Client: Which surface does this minibinder cover? The target is a winged helix-turn-helix transcriptional regulator from Pseudomonas, possibly just one domain of it.

Target: MSHSQSAATNTFEQLELTASCGTVMSLCIQQNVVRLHDHHFQLKPTPSRLLALLIRHGEQVVNRQTVLTEVWGYDFDPGTKIIDVQICYLRKALAAVHAPFEIKTHRGRGISLRSLGNVNVGNRSR

Starting binder: SNNFLFGLSLEEMLDFAEFAKEQSEELKKIGEELEETLKKNGGDPKKNDEAFDEFLDKVMDVQ

Computed backbone of the complex, before any changes:
């Protein structure tokens, strides 16, 4: 069978966030693939949902219950480090590709994704 | 290792180990391994970061 291609039925959603330096980070929701410059990597589903939530909120603080509901579907707070372990992993993944973003914890309020203000930015066109 | 980026105290890392020990049997084993390694490291921050890095990878592989 040489013919294999039919129209894709899935709609790919891309979430984007632009850092202060102009770098664009994108996340494909269906594939859990992060792209930044010429880097790309795939996240496991749970940290991908967390990153998607943070990107959708831009640089605003996302409170703990919103994270629990949107990432795990919980309507209760187990009072554990369930979020914190994902944050540690995301920080590691972002650092590995030198993403110009940090995940900031706002004790008692929630978490946010923020542009790194002191990232070295080359003034490059093209 | 080049993965020294967590900024966690020993006490915080032990709290993560305790969290893992309260989960499934697979995560419990991973938490116990982290706790044991941290005890053996004697407070060495480089070794503790390496142990925590490995802990995170193992936790994500189970999920």
């Amino acid at each position: 069978m040489s013919h294999s291609q039919s129209a894709a039925t899935n709609t790919f959603e891309q979430l984007e966030l632009t850092a202060s330096c102009g770098t664009v980070m994108s996340l494909c929701i269906q594939q859990n693939v992060v792209r930044l410059h010429d880097h790309h990597f795939q996240l496991k589903p749970t940290p991908s949902r967390l990153l998607a939530l943070l990107i959708r909120h831009g640089e605003q603080v996302v409170n703990r219950q919103t994270v629990l509901t949107e990432v795990w579907g919980y309507d209760f707070d187990p009072g554990t480090k369930i979020i914190d372990v994902q944050i540690c992993y995301l920080r590691k993944a972002l650092a590995a590709v030198h993403a110009p973003f940090e995940i900031k914890t706002h004790r008692g309020r929630g978490i946010s994704l923020r542009s790194l203000g002191n990232v070295n930015v080359g003034n490059r066109s093209r | 290792s080049n993965n020294f980026l967590f900024g966690l105290s020993l006490e915080e890392m032990l709290d993560f180990a305790e969290f893992a020990k309260e989960q499934s049997e697979e995560l419990k084993k991973i938490g116990e391994e982290l706790e044991e390694t941290l005890k053996k490291n004697g407070g060495d921050p480089k070794k503790n970061d390496e142990a925590f890095d490995e802990f995170l990878d193992k936790v994500m592989d189970v999920q």

Consultant: A mostly helical patch. The target's I82, V85, C88 and Y89 offer hydrophobic surface, with K81, D84, Q86 and K92 alongside and P47 nearby. The binder covers it with helices 1 and 3 and its N-terminal loop. All structures and outcomes here are computed, and none comes from an assay.

Client: What does L34F do to the binder?

Consultant: It ranks better than the start. Position 34 is in helix 2, and neither leucine nor phenylalanine makes steady contact with the target, so the interface doesn't explain the gain. This mutant becomes the template, the design that further substitutions are made on and compared with.

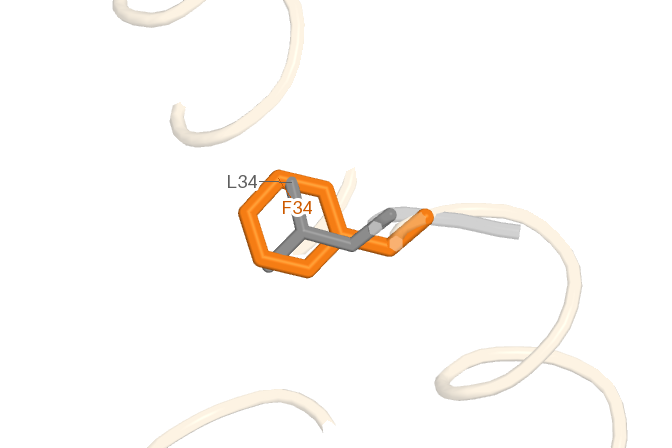
L34F, with no target residue near enough to draw; close-ups show old side chains in gray, new ones in orange and target residues in blue. Dashes in these pictures mark polar contacts in a single prediction; the text goes by what most predictions agree on, which may be fewer bonds.

Client: How about F6A+F16Q+L56F?

Consultant: That ranks far worse, with no reliable binding pose. In the template, loop residue F6 rests on the target's K92, F16 in helix 1 on K81, D84 and V85, and L56 in helix 3 on C88. Losing both rings while enlarging L56 could disrupt the fit in several places, so no one substitution can be blamed.

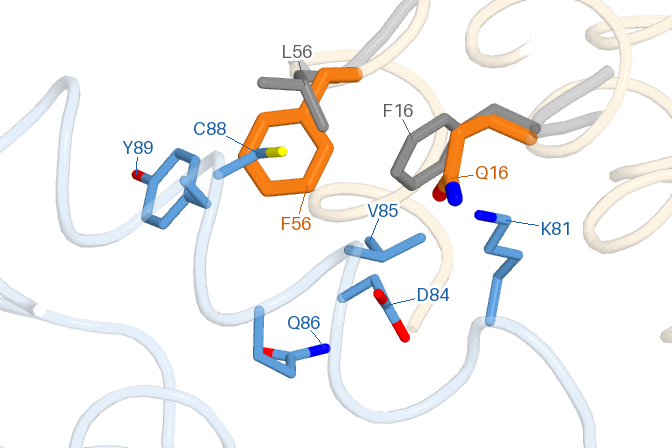
L56F and F16Q, laid onto the template's pose, by the target's K81, D84, V85, C88 and Y89.

Client: And F6L alone?

Consultant: It is predicted to diminish binding sharply. The leucine lies against the target's C88 and R91 instead of K92. Hydrophobicity alone seems insufficient here: a flat ring may suit the lysine's long carbon chain better than a branched group does.

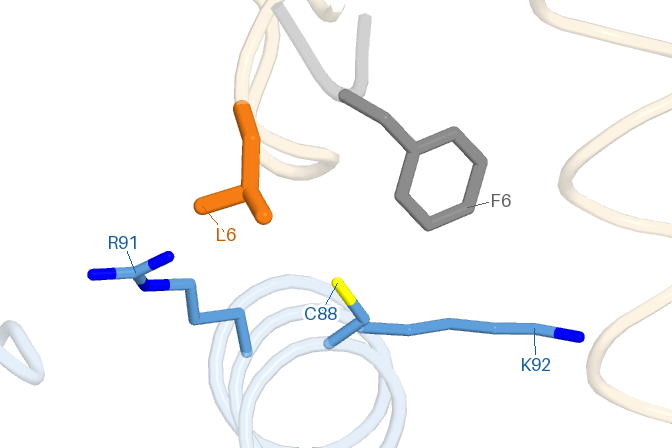
F6L beside the target's C88, R91 and K92.

Client: What happens with D53S+M60I?

Consultant: The mutant ranks better and becomes the template. Both positions are in helix 3. D53 formed a salt bridge with the target's K92; serine stays against that lysine and hydrogen-bonds to it, including through the backbone. M60 lay on V85, Q86 and Y89, whereas isoleucine reaches K44, P47 and Y89. A compact polar group may suit the lysine, and a stiffer hydrophobic one the proline and tyrosine, but their contributions can't be separated.

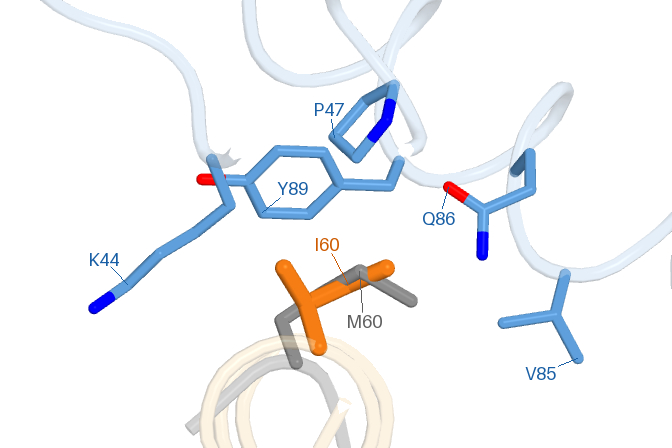
M60I among the target's K44, P47, V85, Q86 and Y89.

Client: Where does L5R+G7H+F19Y land?

Consultant: It ranks better, and all three substitutions are carried forward. In the loop, R5 gives up leucine's contact with the target's K92, and H7, like glycine, has no steady partner. Y19 in helix 1 covers T80, K81, I82 and V85 as phenylalanine did. Meanwhile the binder's F4 settles onto R91, K92 and A95, though S53 stops packing against K92 and keeps only its hydrogen bonds. A rearranged loop may explain the gain, with no single substitution shown to cause it.

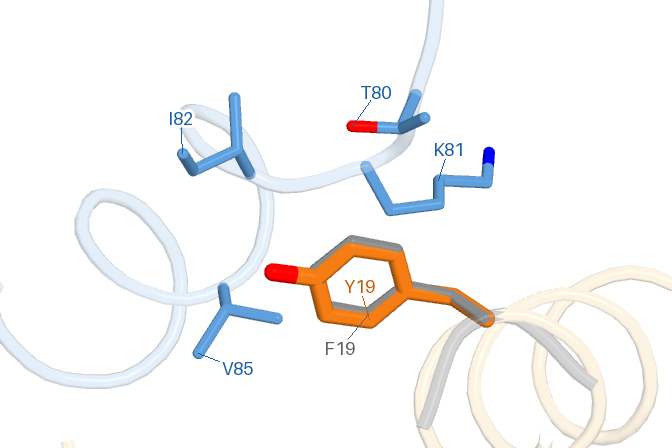
F19Y against the target's T80, K81, I82 and V85.

Client: What about L8N+F16W+D61R?

Consultant: It ranks far worse, and the model can't place it with confidence. Loop residue L8 only grazed the target's C88, but F16 was nestled against K81, D84, V85 and C88, and D61 in helix 3 formed a salt bridge with K44. Tryptophan may be too bulky there, and arginine would bring like charges together.

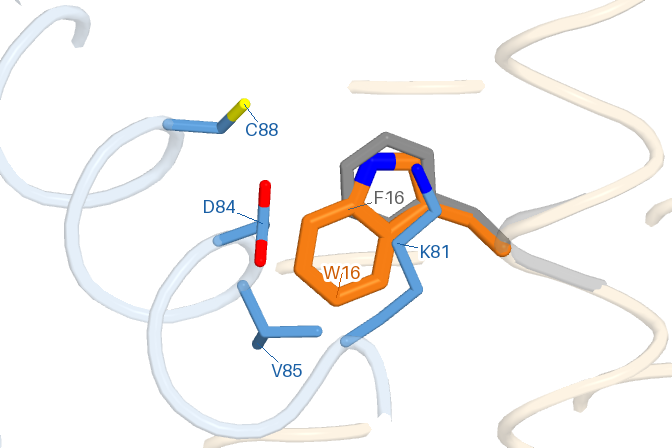
F16W, superimposed on the template's pose, near the target's K81, D84, V85 and C88.

Client: How does F16A+S53E+I60F fare?

Consultant: A large drop in binding is predicted, and no dependable pose emerges. Alanine removes the F16 ring, glutamate replaces the small serine bonded to the target's K92, and phenylalanine needs more room than I60 did beside K44, P47 and Y89. Any of these could be responsible.

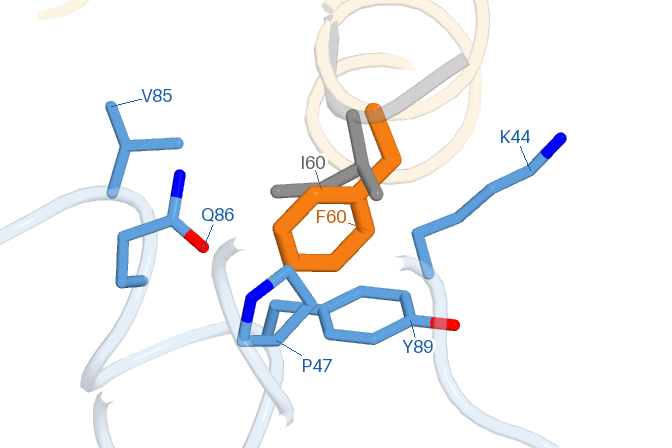
I60F, laid onto the template's pose, by the target's K44, P47 and Y89.

Client: And F52W+V59P?

Consultant: This mutant ranks far worse, without a trustworthy pose. In helix 3, F52 sat against the target's C88 and V59 just brushed V85. Proline lacks the backbone hydrogen a helix relies on, so it may distort this one. Whether tryptophan alone would fit is unresolved.

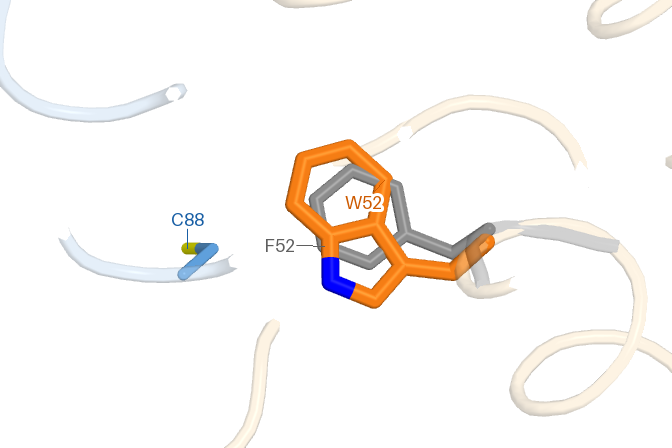
F52W, overlaid on the template's pose, next to the target's C88.

Client: What comes of F16I+Q63N?

Consultant: It is predicted to diminish binding greatly. Isoleucine only skims the target's D84, V85 and C88 and loses K81, all of which the ring covered. At the C-terminus, N63 loses glutamine's faint contact with Q86. Position 16 looks the likelier cause, since a shorter, branched side chain spans less surface.

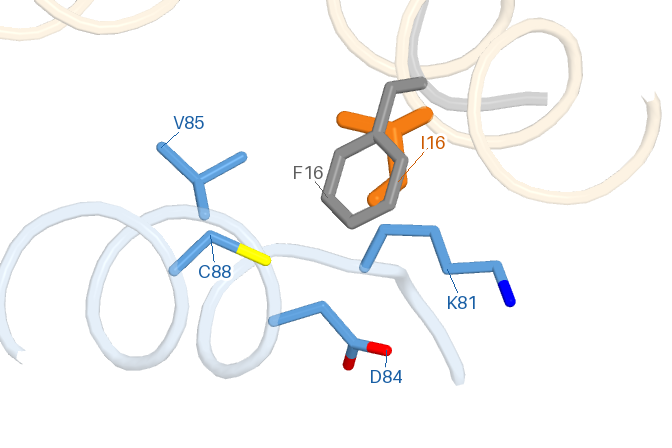
F16I facing the target's K81, D84, V85 and C88.

Client: What about F6E+L8I+Y19F?

Consultant: The ranking is far worse, and the pose shifts. F6 lay on the target's C88 and K92, but glutamate holds neither, despite being opposite in charge to the lysine. I8 loses leucine's light touch on C88, F19 keeps K81 and I82 but loses T80 and V85, and the binder's F4 leaves R91, K92 and A95. The loop seems to let go, perhaps because charge can't replace the ring's packing.

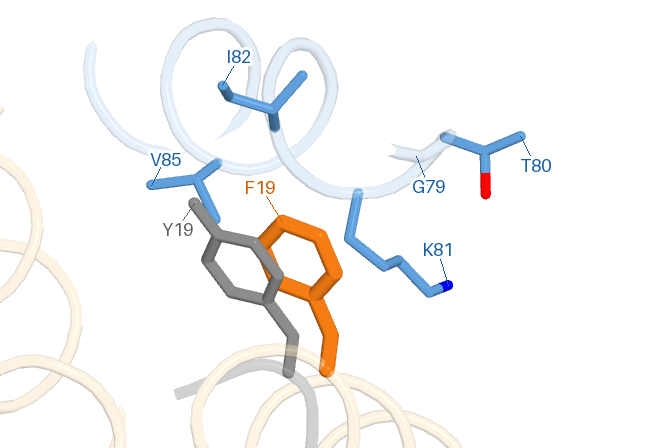
Y19F by the target's G79, T80, K81, I82 and V85.

Client: How does F16L do by itself?

Consultant: It ranks far worse. Leucine retains the target's K81 but loses D84, V85 and C88. The binder's L8 moves onto C88, while D61 loses its salt bridge with K44. This lone substitution shows that position 16 matters in the predictions, probably because a broad ring covers what leucine can't reach.

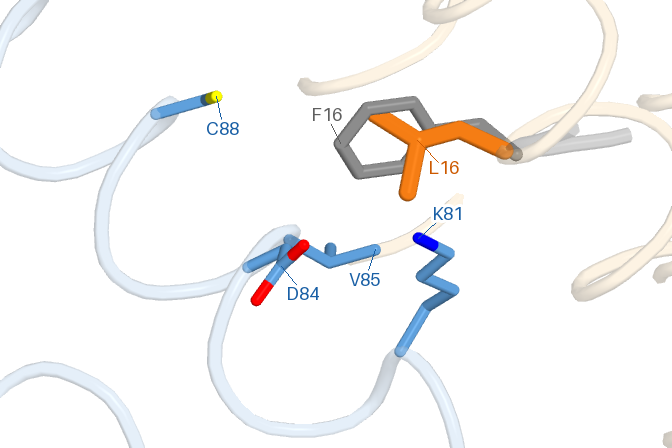
F16L beside the target's K81, D84, V85 and C88.

Client: And D15Y+D57L?

Consultant: Predicted binding diminishes steeply, with no convincing pose. D15 in helix 1 was only just in touch with the target's K81, while D57 in helix 3 formed a salt bridge with K92. Both substitutions remove a negative charge near a lysine, and the lost bridge is the more obvious suspect.

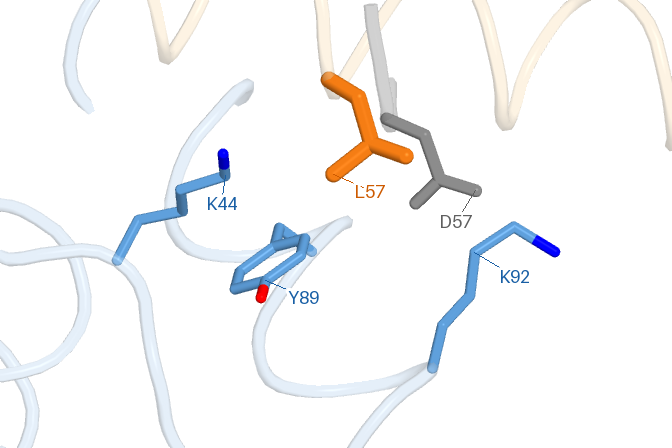
D57L near the target's K44, Y89 and K92.

Client: What does F6I+L8W+S53M give?

Consultant: A mutant that ranks far worse and has no well-defined placement. Isoleucine replaces the ring on the target's C88 and K92, tryptophan adds bulk where L8 grazed C88, and methionine lacks serine's hydroxyl for bonding to K92. They all alter the same region, so their effects are entangled.

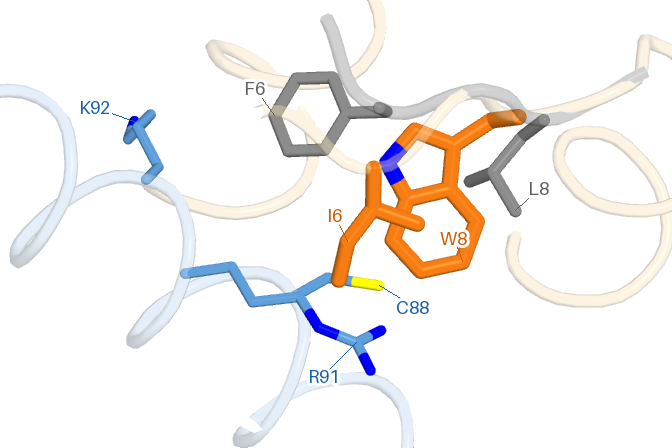
F6I and L8W, laid onto the template's pose, near the target's C88, R91 and K92.

Client: How about Y19F+I60A?

Consultant: That ranks worse. F19 keeps tyrosine's contacts. Alanine still touches the target's Y89 and gains a backbone hydrogen bond to Q86, but no longer reaches K44 or P47. Elsewhere, the binder's D61 leans against K44 and F16 slips off C88. Poorer filling at position 60 is a plausible cause, though the missing hydroxyl at 19 may contribute.

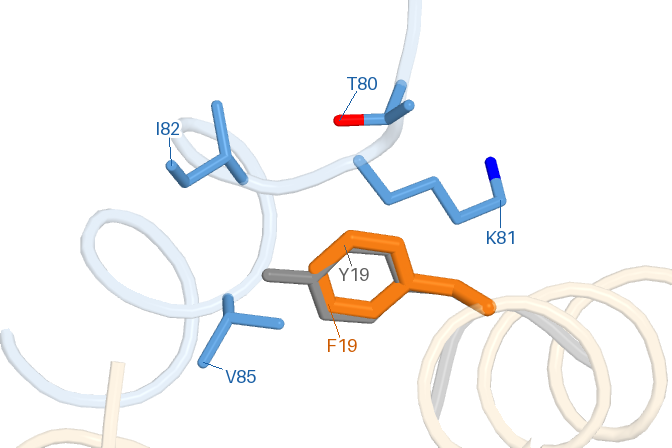
Y19F alongside the target's T80, K81, I82 and V85.

Client: What is the effect of D57Q?

Consultant: It is predicted to diminish binding substantially. The salt bridge with the target's K92 disappears, and glutamine merely brushes Y89. S53 loses its backbone hydrogen bond to K92, F16 loses C88 and L56 loses Y89. New packing of S53 on K92 and I60 on V85 doesn't compensate. The aspartate's charge may help hold the whole interface in register.

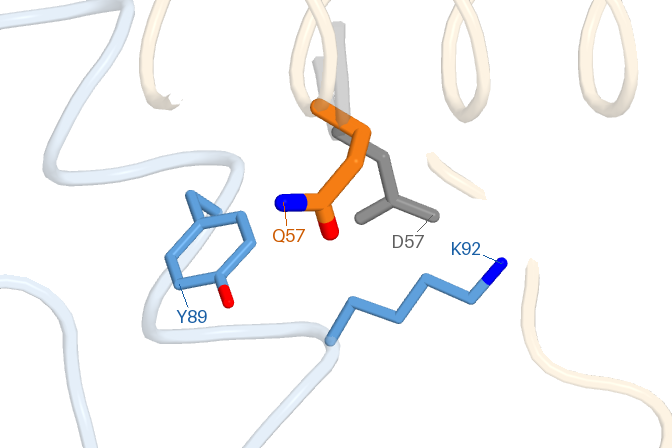
D57Q beside the target's Y89 and K92.

Client: And Y19F+S53D?

Consultant: It ranks far worse. F19 again keeps its contacts, but D53 just rests against the target's K92, without serine's hydrogen bonds or the salt bridge it made in the starting design. The binder's F4 also loses R91, K92 and A95. Y19F cost less when paired with I60A, which points toward the aspartate without isolating it.

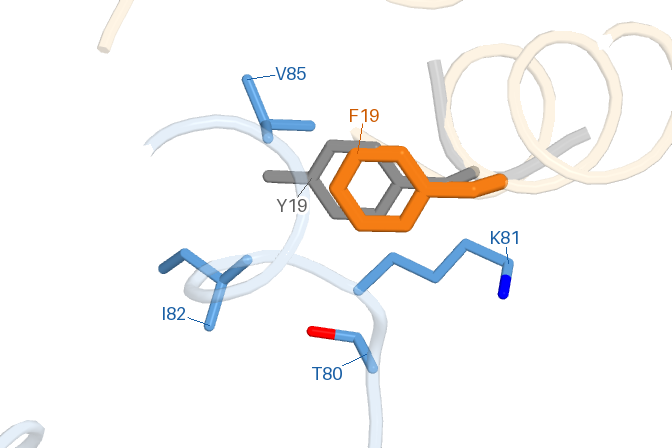
Y19F next to the target's T80, K81, I82 and V85.

Client: What about F6N+Y19F+D57N?

Consultant: This mutant ranks far worse, and its pose is uncertain. The F6 ring on the target's C88 and K92 is gone, Y19 loses its hydroxyl near T80 and K81, and asparagine keeps D57's shape without the charge for a salt bridge. Weakening the hold on K92 from both sides would fit the results for F6L and D57Q.

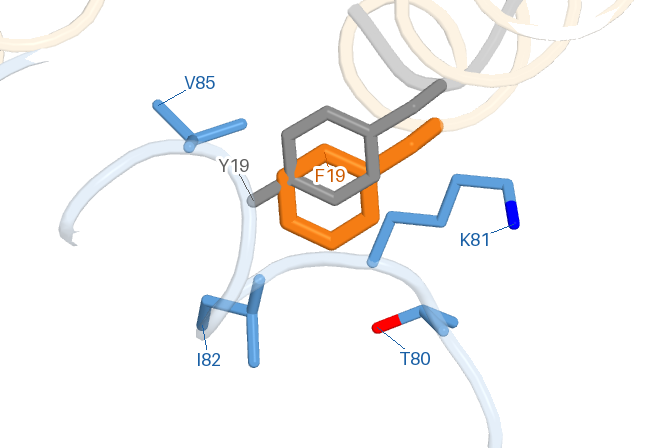
Y19F with the target's T80, K81, I82 and V85.

Client: So which design is best overall?

Consultant: The one carrying L5R+G7H+F19Y+L34F+D53S+M60I. It ranks far better than the start and has a confidently predicted interface, though whether it really binds is unknown.

Its sequence: SNNFRFHLSLEEMLDFAEYAKEQSEELKKIGEEFEETLKKNGGDPKKNDEAFSEFLDKVIDVQ

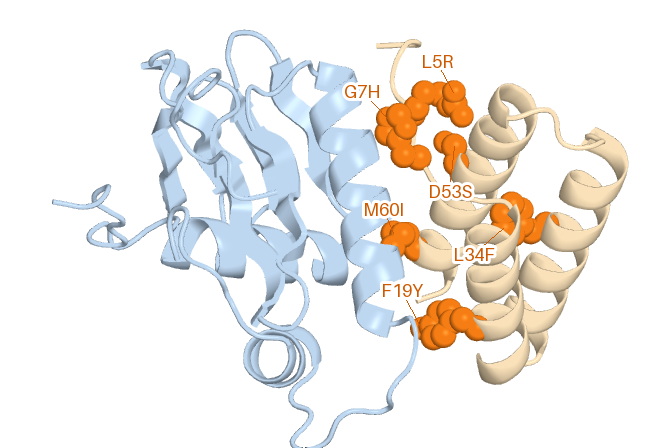
The final complex, with the target in pale blue, the binder in pale orange and the side chains that differ from the start as orange spheres.

Client: What does this target want from a binder?

Consultant: The predictions favor hydrophobic cover along the target's helix from I82 to K92, with polar partners for its lysines. The firmest evidence, from single substitutions, is for phenylalanine at binder position 16, over K81, D84, V85 and C88; phenylalanine at 6, on C88 and K92; and aspartate at 57, paired with K92.

Combined substitutions give more tentative support for a small hydrogen-bonding serine at 53, isoleucine at 60 against K44, P47 and Y89, and tyrosine at 19 over T80, K81, I82 and V85. The modelled interface also uses F4 on R91, K92 and A95, F52 and L56 around C88, and D61 opposite K44, none tested alone. Phenylalanine is favored at 34, away from the interface.

The predictions argue against trading the rings at 6 or 16 for aliphatic side chains, even hydrophobic leucine, and against neutralizing D57. With less certainty, they disfavor larger side chains at 53, alanine at 60, a positive charge facing K44 and proline in helix 3.